The antibody Fv studied here covered an extended loop on a ruminant (Pecora) C-X-C motif chemokine, together with the short helix after it, a strand hairpin and one face of the C-terminal helix. All structures and binding effects below were inferred by computation, not observed.

Target: MATESSQMFLLLAVLVLGIFADPSESQELRCQCIQTQSDFISPKFIAKVQIIPEGAHCNRKEIIVTLKDGQLICLDPEAEWVMNIIKKIV

Starting Fv: VH: QVQLVQSGAEVKKPGSSVKVSCKASGGSSSNTINSWVRQAPGQGLEYLGEVIPISGTTNYNKKFKGRVTITADKSTSTAYMELSSLRSEDTAVYYCARGPLFIRDGGEDTLYWGQGTMVTVSS VL: DVVMTQSPLSLPVTLGQPASISCRSSQSSVDDLLIYGFNWFQQRPGQSPRRLIYKGSNRDSGVPDRFSGSGSGTDFTLKISRVEAEDVGVYYCMQDLHDPTTFGQGTKLEIK

Numbering is sequential along each chain. Antibody residues are marked heavy or light, and unmarked residues belong to the target.

At the start, the heavy chain lay over Phe40, Ile41 and Phe45 and reached Lys68 and Asp69 in the hairpin. The light chain met Phe40, Pro43 and the helix around Trp81, and both chains engaged Lys44. Each design was made from, and compared with, the best so far, called the incumbent.

## Design 1

Heavy Phe102Arg + Ile103Val was predicted to bind worse than the starting Fv. Heavy Phe102 had rested against Gln37, Ile41 and Ile73, while heavy Ile103 paired its backbone with that of Phe40. No reliable pose emerged, but placing a charge on this largely nonpolar patch may have been costly.

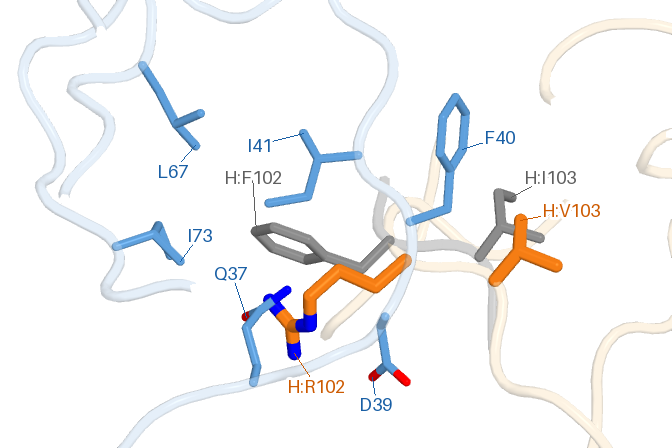
Heavy Phe102Arg + Ile103Val near Phe40, Ile41 and Ile73, with old side chains gray, new ones orange and target residues blue. Only one of the repeated predictions is pictured each time, with dashes for its possible hydrogen bonds; the text counts only contacts that most of the models share.

## Design 2

With heavy Phe102Gly + Arg104Tyr, computed binding went down. Glycine removed the ring covering Ile41 and Ile73, and tyrosine removed a positive charge beside Asp39. Either loss could have mattered, and the new contacts were too uncertain to interpret.

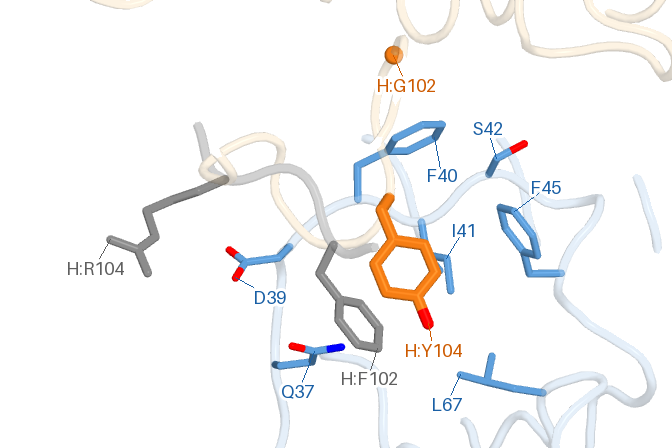
Heavy Phe102Gly + Arg104Tyr, laid onto the earlier pose, near Asp39 and Ile41.

## Design 3

Heavy Thr57Glu + light Lys55Phe + light Asp96Gln was predicted to impair binding severely. Heavy Thr57 had leaned on Lys68, and light Lys55 had grazed Phe40. Light Asp96 had made a backbone hydrogen bond to Ser42 and a salt bridge to Lys44, a charge pair that glutamine cannot supply. Without a dependable pose, the cause remained open.

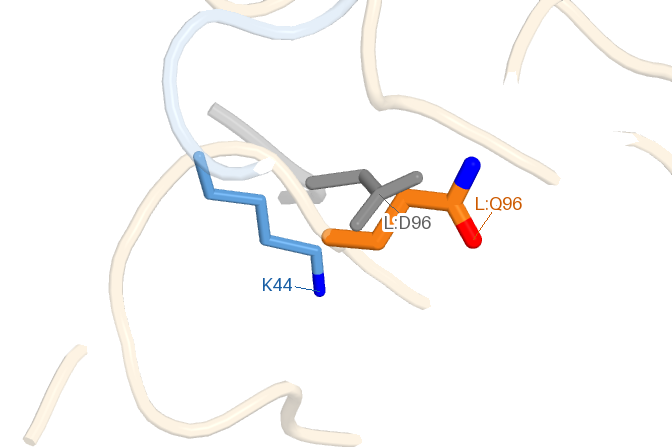
Light Asp96Gln beside Lys44.

## Design 4

For heavy Glu50Asp + light Tyr36Asp + light Asp96Gln, predicted affinity was lower. One acidic partner of Lys44 was shortened and the other neutralized, while the ring lying against Phe40 and Trp81 became a carboxylate. Both charge pairing and packing may have suffered, though the complex could not be modelled with confidence.

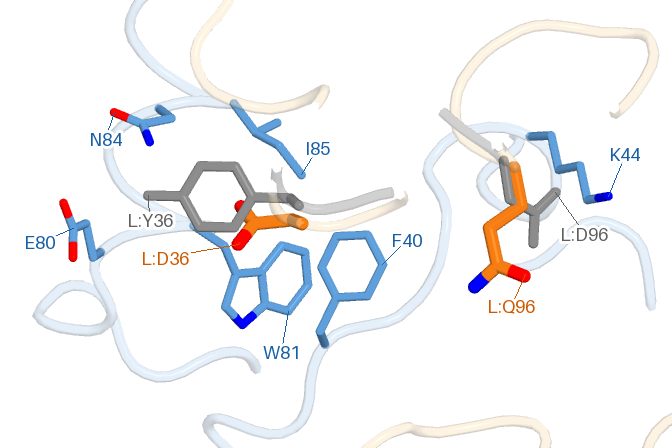
Light Tyr36Asp + Asp96Gln with Phe40, Lys44 and Trp81.

## Design 5

Heavy Ile33Val + Phe102Arg + Ile103Val left computed binding about unchanged, so the starting Fv remained the incumbent. Both valines preserved the earlier contacts, with Phe45 and Phe40 respectively. Heavy Arg102 kept only Ile41, which heavy Leu101 no longer touched, while heavy Thr57 gained a hydrogen bond to the Lys68 backbone. Only heavy Ile33Val separated this design from Design 1, suggesting that it offset the other mutations.

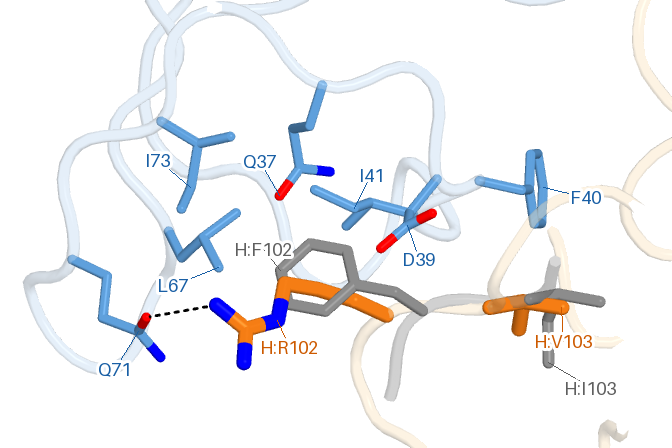
Heavy Phe102Arg + Ile103Val near Phe40, Ile41 and Gln71.

## Design 6

Light Tyr36His + Leu97Asn + Thr101Met was predicted to bind far worse. Side chains touching Phe40, Trp81 and Pro43 became more polar, and the hydroxyl that bonded to Lys44 disappeared. The chemistry was plausibly mismatched at each site, but no trustworthy pose was available to check this.

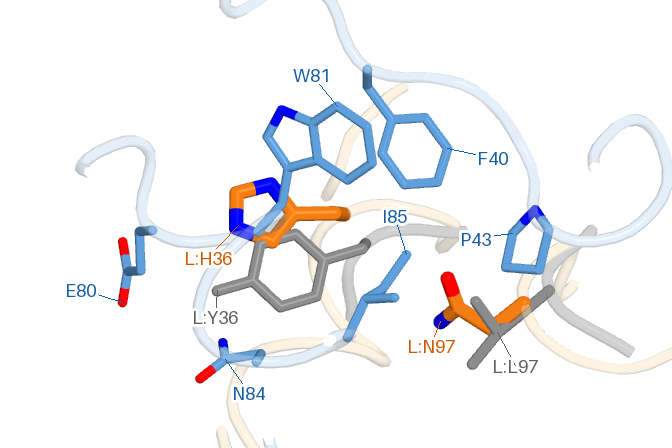
Light Tyr36His + Leu97Asn near Phe40, Pro43 and Trp81.

## Design 7

Heavy Ile52Leu + heavy Arg104Lys + light Tyr36Leu was predicted to improve binding and became the incumbent. The conservative heavy mutations retained contact with Phe45 and Asp39. Light Leu36 gave up the tyrosine's hydrogen bond to Asn84 but kept Phe40 and Trp81 and added Ile85. An aliphatic side chain may suit this hydrophobic patch, although its contribution was not isolated.

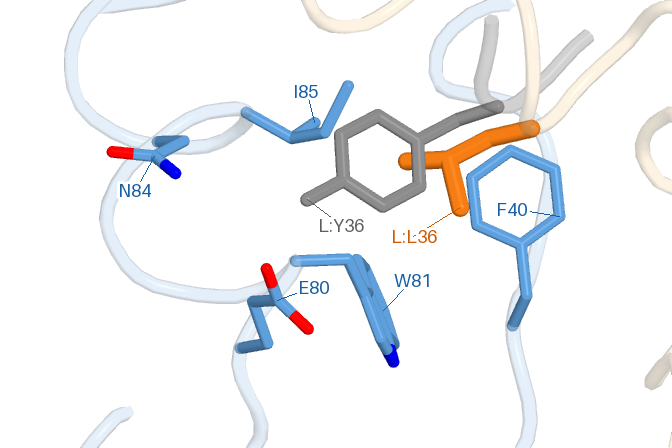
Light Tyr36Leu among Phe40, Trp81, Asn84 and Ile85.

## Design 8

After heavy Phe102Arg + light Ser29Asp, computed binding went down. The arginine touched Asp39 and Ile41 and hydrogen-bonded to Gln71, but left Gln37 and Ile73, and heavy Leu101 again lost Ile41. Light Asp29 lacked even the serine's marginal contact with Lys88. The new polar bond apparently did not repay the lost packing.

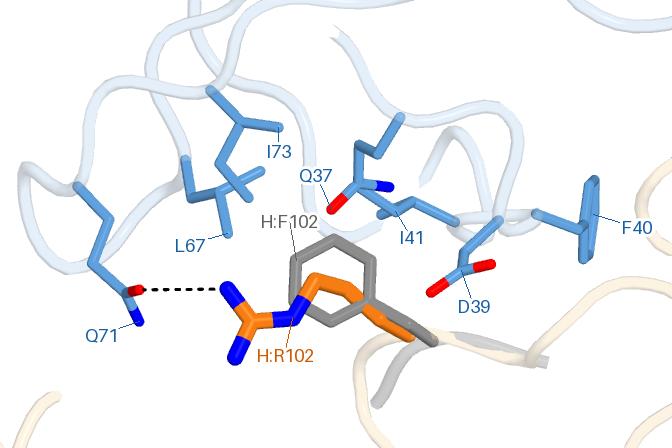
Heavy Phe102Arg near Asp39, Ile41, Gln71 and Ile73.

## Design 9

Heavy Ile33Val + light Thr101Asp gave higher predicted affinity, and both mutations were carried forward. The valine still sat against Phe45, while the aspartate turned a hydrogen bond with Lys44 into a salt bridge. Charge pairing offered a likely explanation, though Designs 1 and 5 suggested that the valine could also contribute.

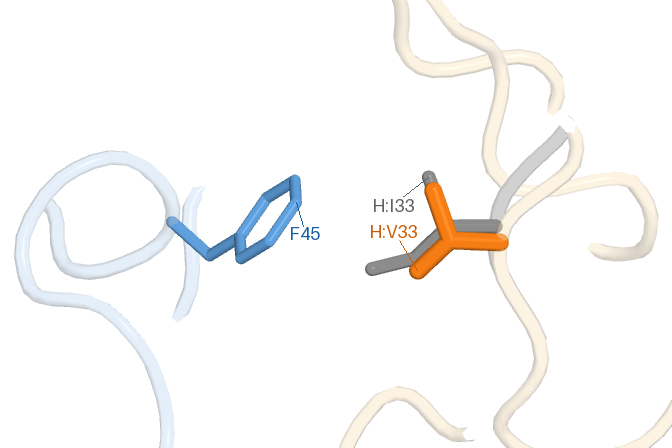
Heavy Ile33Val beside Phe45.

## Design 10

Heavy Thr57Ser + Phe102Arg was predicted to bind worse than the new incumbent. Heavy Ser57 and Ser55 gained hydrogen bonds to the Lys68 backbone, and heavy Leu52 also reached that residue. However, the arginine lost Gln37 and Ile73, and heavy Leu101 slipped off Ile41, losses that probably outweighed the gains.

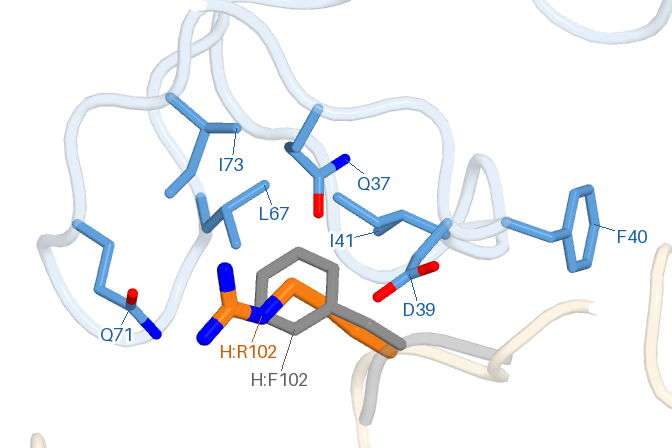
Heavy Phe102Arg with Gln37, Ile41 and Ile73.

## Design 11

With heavy Gly106Asn + light Val30Asp, computed binding went up, and this design became the incumbent. Neither position made a persistent contact with the target before or after, but heavy Lys104 now formed a salt bridge with Asp39. The benefit may have been indirect, perhaps through loop shape or overall charge.

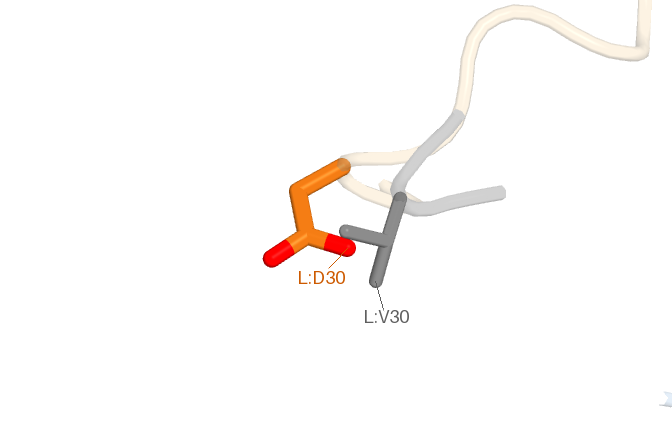
Light Val30Asp, with the old antibody laid onto the new pose and no target residue close enough to draw.

## Design 12

Light Gly37Ala + Asp96Ser + Asp99Val made little difference to predicted affinity and was not kept. Light Ala37 and Val99 gained contacts with Phe40 and Lys44 respectively. Light Asp96 by now only brushed Ser42 and Lys44, and its replacement made a backbone hydrogen bond to Ser42. Further contacts appeared at Lys68, Asp69 and Trp81, but light Leu36 lost Ile85, so gains and losses may have cancelled.

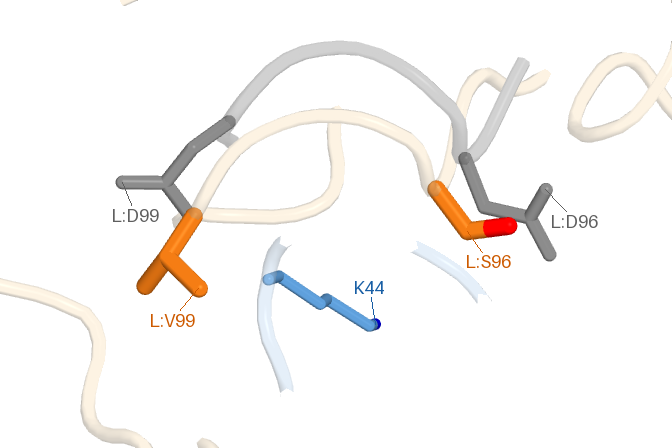
Light Asp96Ser + Asp99Val around Lys44.

## Design 13

Light Asp31Trp + Leu33Ile + Leu97Phe was predicted to impair binding. Light Asp31 had formed a salt bridge with Lys88, whereas tryptophan found no stable partner. Light Ile33 exchanged Lys88 for Ile85, which light Leu36 lost, and light Phe97 stayed on Pro43. Releasing Lys88 was a plausible cause.

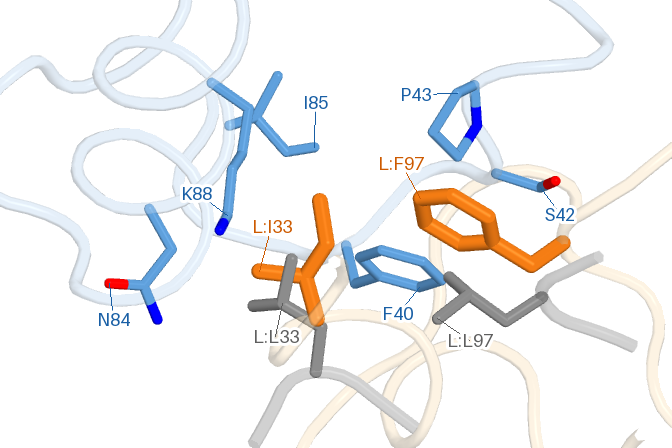
Light Leu33Ile + Leu97Phe near Pro43, Asn84, Ile85 and Lys88.

## Design 14

Heavy Phe102Lys + light Leu36Tyr had lower predicted affinity. Like arginine, lysine held Ile41 without reaching Gln37 or Ile73, and heavy Leu101 lost its own contact with Ile41. The restored tyrosine gave up Ile85 without recovering its bond to Asn84. Both hydrophobic patches therefore seemed less well covered.

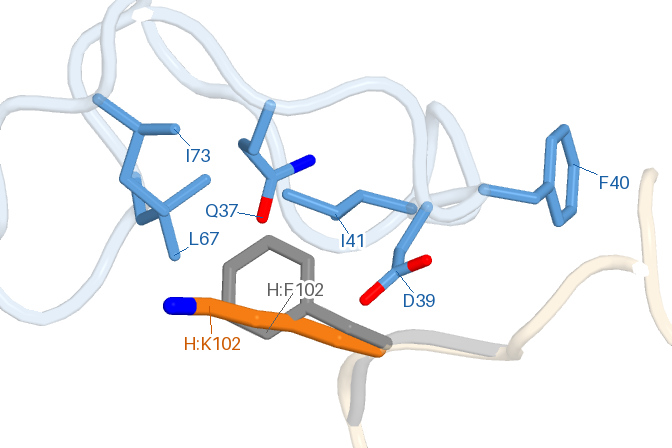
Heavy Phe102Lys near Gln37, Ile41 and Ile73.

## Design 15

For heavy Val33Met + Glu50Asp + Asn59Glu, computed binding went down. The methionine stayed on Phe45, while the shorter heavy Asp50 kept the Lys44 salt bridge but lost Phe45. Heavy Glu59 formed a salt bridge with Lys68, and other contacts appeared at Asp69, Pro43 and Phe40. A poorer fit around Phe45 was possible, but the contacts did not clearly explain the result.

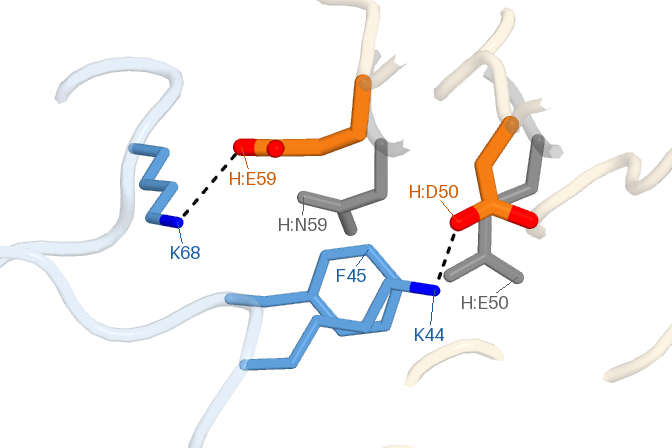
Heavy Glu50Asp + Asn59Glu with Lys44, Phe45 and Lys68.

## Design 16

Heavy Thr57Glu + light Leu36Gly + light Asp96Ile was predicted to bind much worse. Glycine removed the side chain spanning Phe40, Trp81 and Ile85, a probable cost. The other mutations altered a contact with Lys68 and removed a charge near Lys44. No credible pose was obtained, and their effects could not be separated.

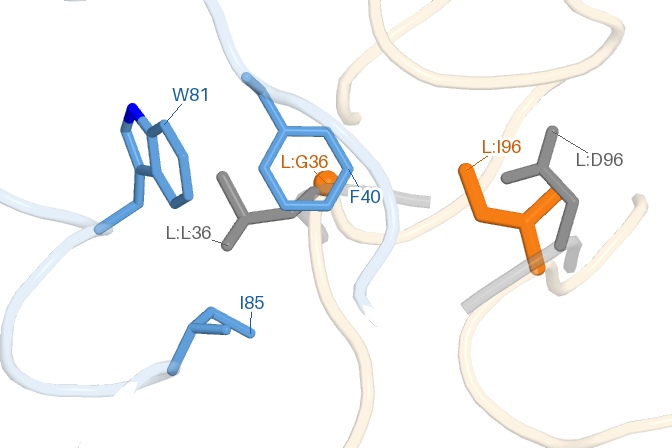
Light Leu36Gly + Asp96Ile, laid onto the earlier pose, with Phe40, Trp81 and Ile85.

## What the predictions favored

Design 11 was the best overall and was predicted to bind far better than the starting Fv. It carried heavy Ile33Val + Ile52Leu + Arg104Lys + Gly106Asn and light Val30Asp + Tyr36Leu + Thr101Asp.

Final Fv: VH: QVQLVQSGAEVKKPGSSVKVSCKASGGSSSNTVNSWVRQAPGQGLEYLGEVLPISGTTNYNKKFKGRVTITADKSTSTAYMELSSLRSEDTAVYYCARGPLFIKDNGEDTLYWGQGTMVTVSS VL: DVVMTQSPLSLPVTLGQPASISCRSSQSSDDDLLILGFNWFQQRPGQSPRRLIYKGSNRDSGVPDRFSGSGSGTDFTLKISRVEAEDVGVYYCMQDLHDPDTFGQGTKLEIK

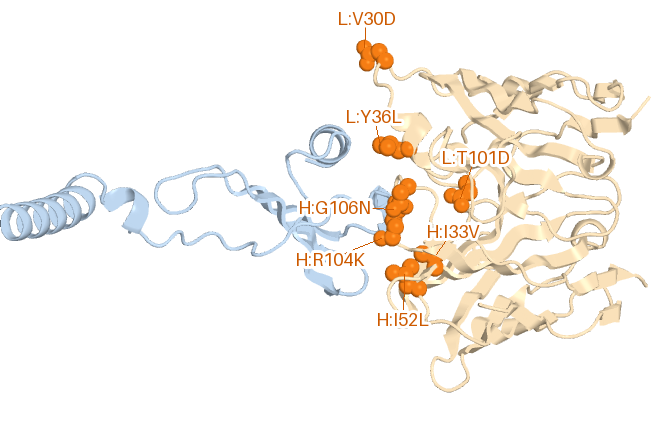
The final complex, with the target pale blue, the antibody pale orange and side chains that differ from the start as orange spheres.

The predictions favored nonpolar cover for the target's hydrophobic patches. This meant an aromatic ring at heavy 102 over Ile41 and Ile73, aliphatic residues at heavy 33, 52 and 101 around Phe45, and leucine at light 36 against Phe40, Trp81 and Ile85. Heavy Ile103 supplied backbone pairing with Phe40, while leucines at light 33 and 97 covered Lys88 and Pro43.

Around this core they favored complementary charges: heavy Glu50 and light Asp101 for Lys44, light Asp31 for Lys88, and heavy Lys104 for Asp39.

They argued against a positive charge or glycine at heavy 102, against aspartate, histidine or glycine at light 36, and against glutamate at heavy 57 or a shortened acid at heavy 50. These mutations always came with others, so each warning remained an inference. Extra hydrogen bonds or salt bridges at the hairpin never raised predicted affinity in designs that also gave up hydrophobic packing.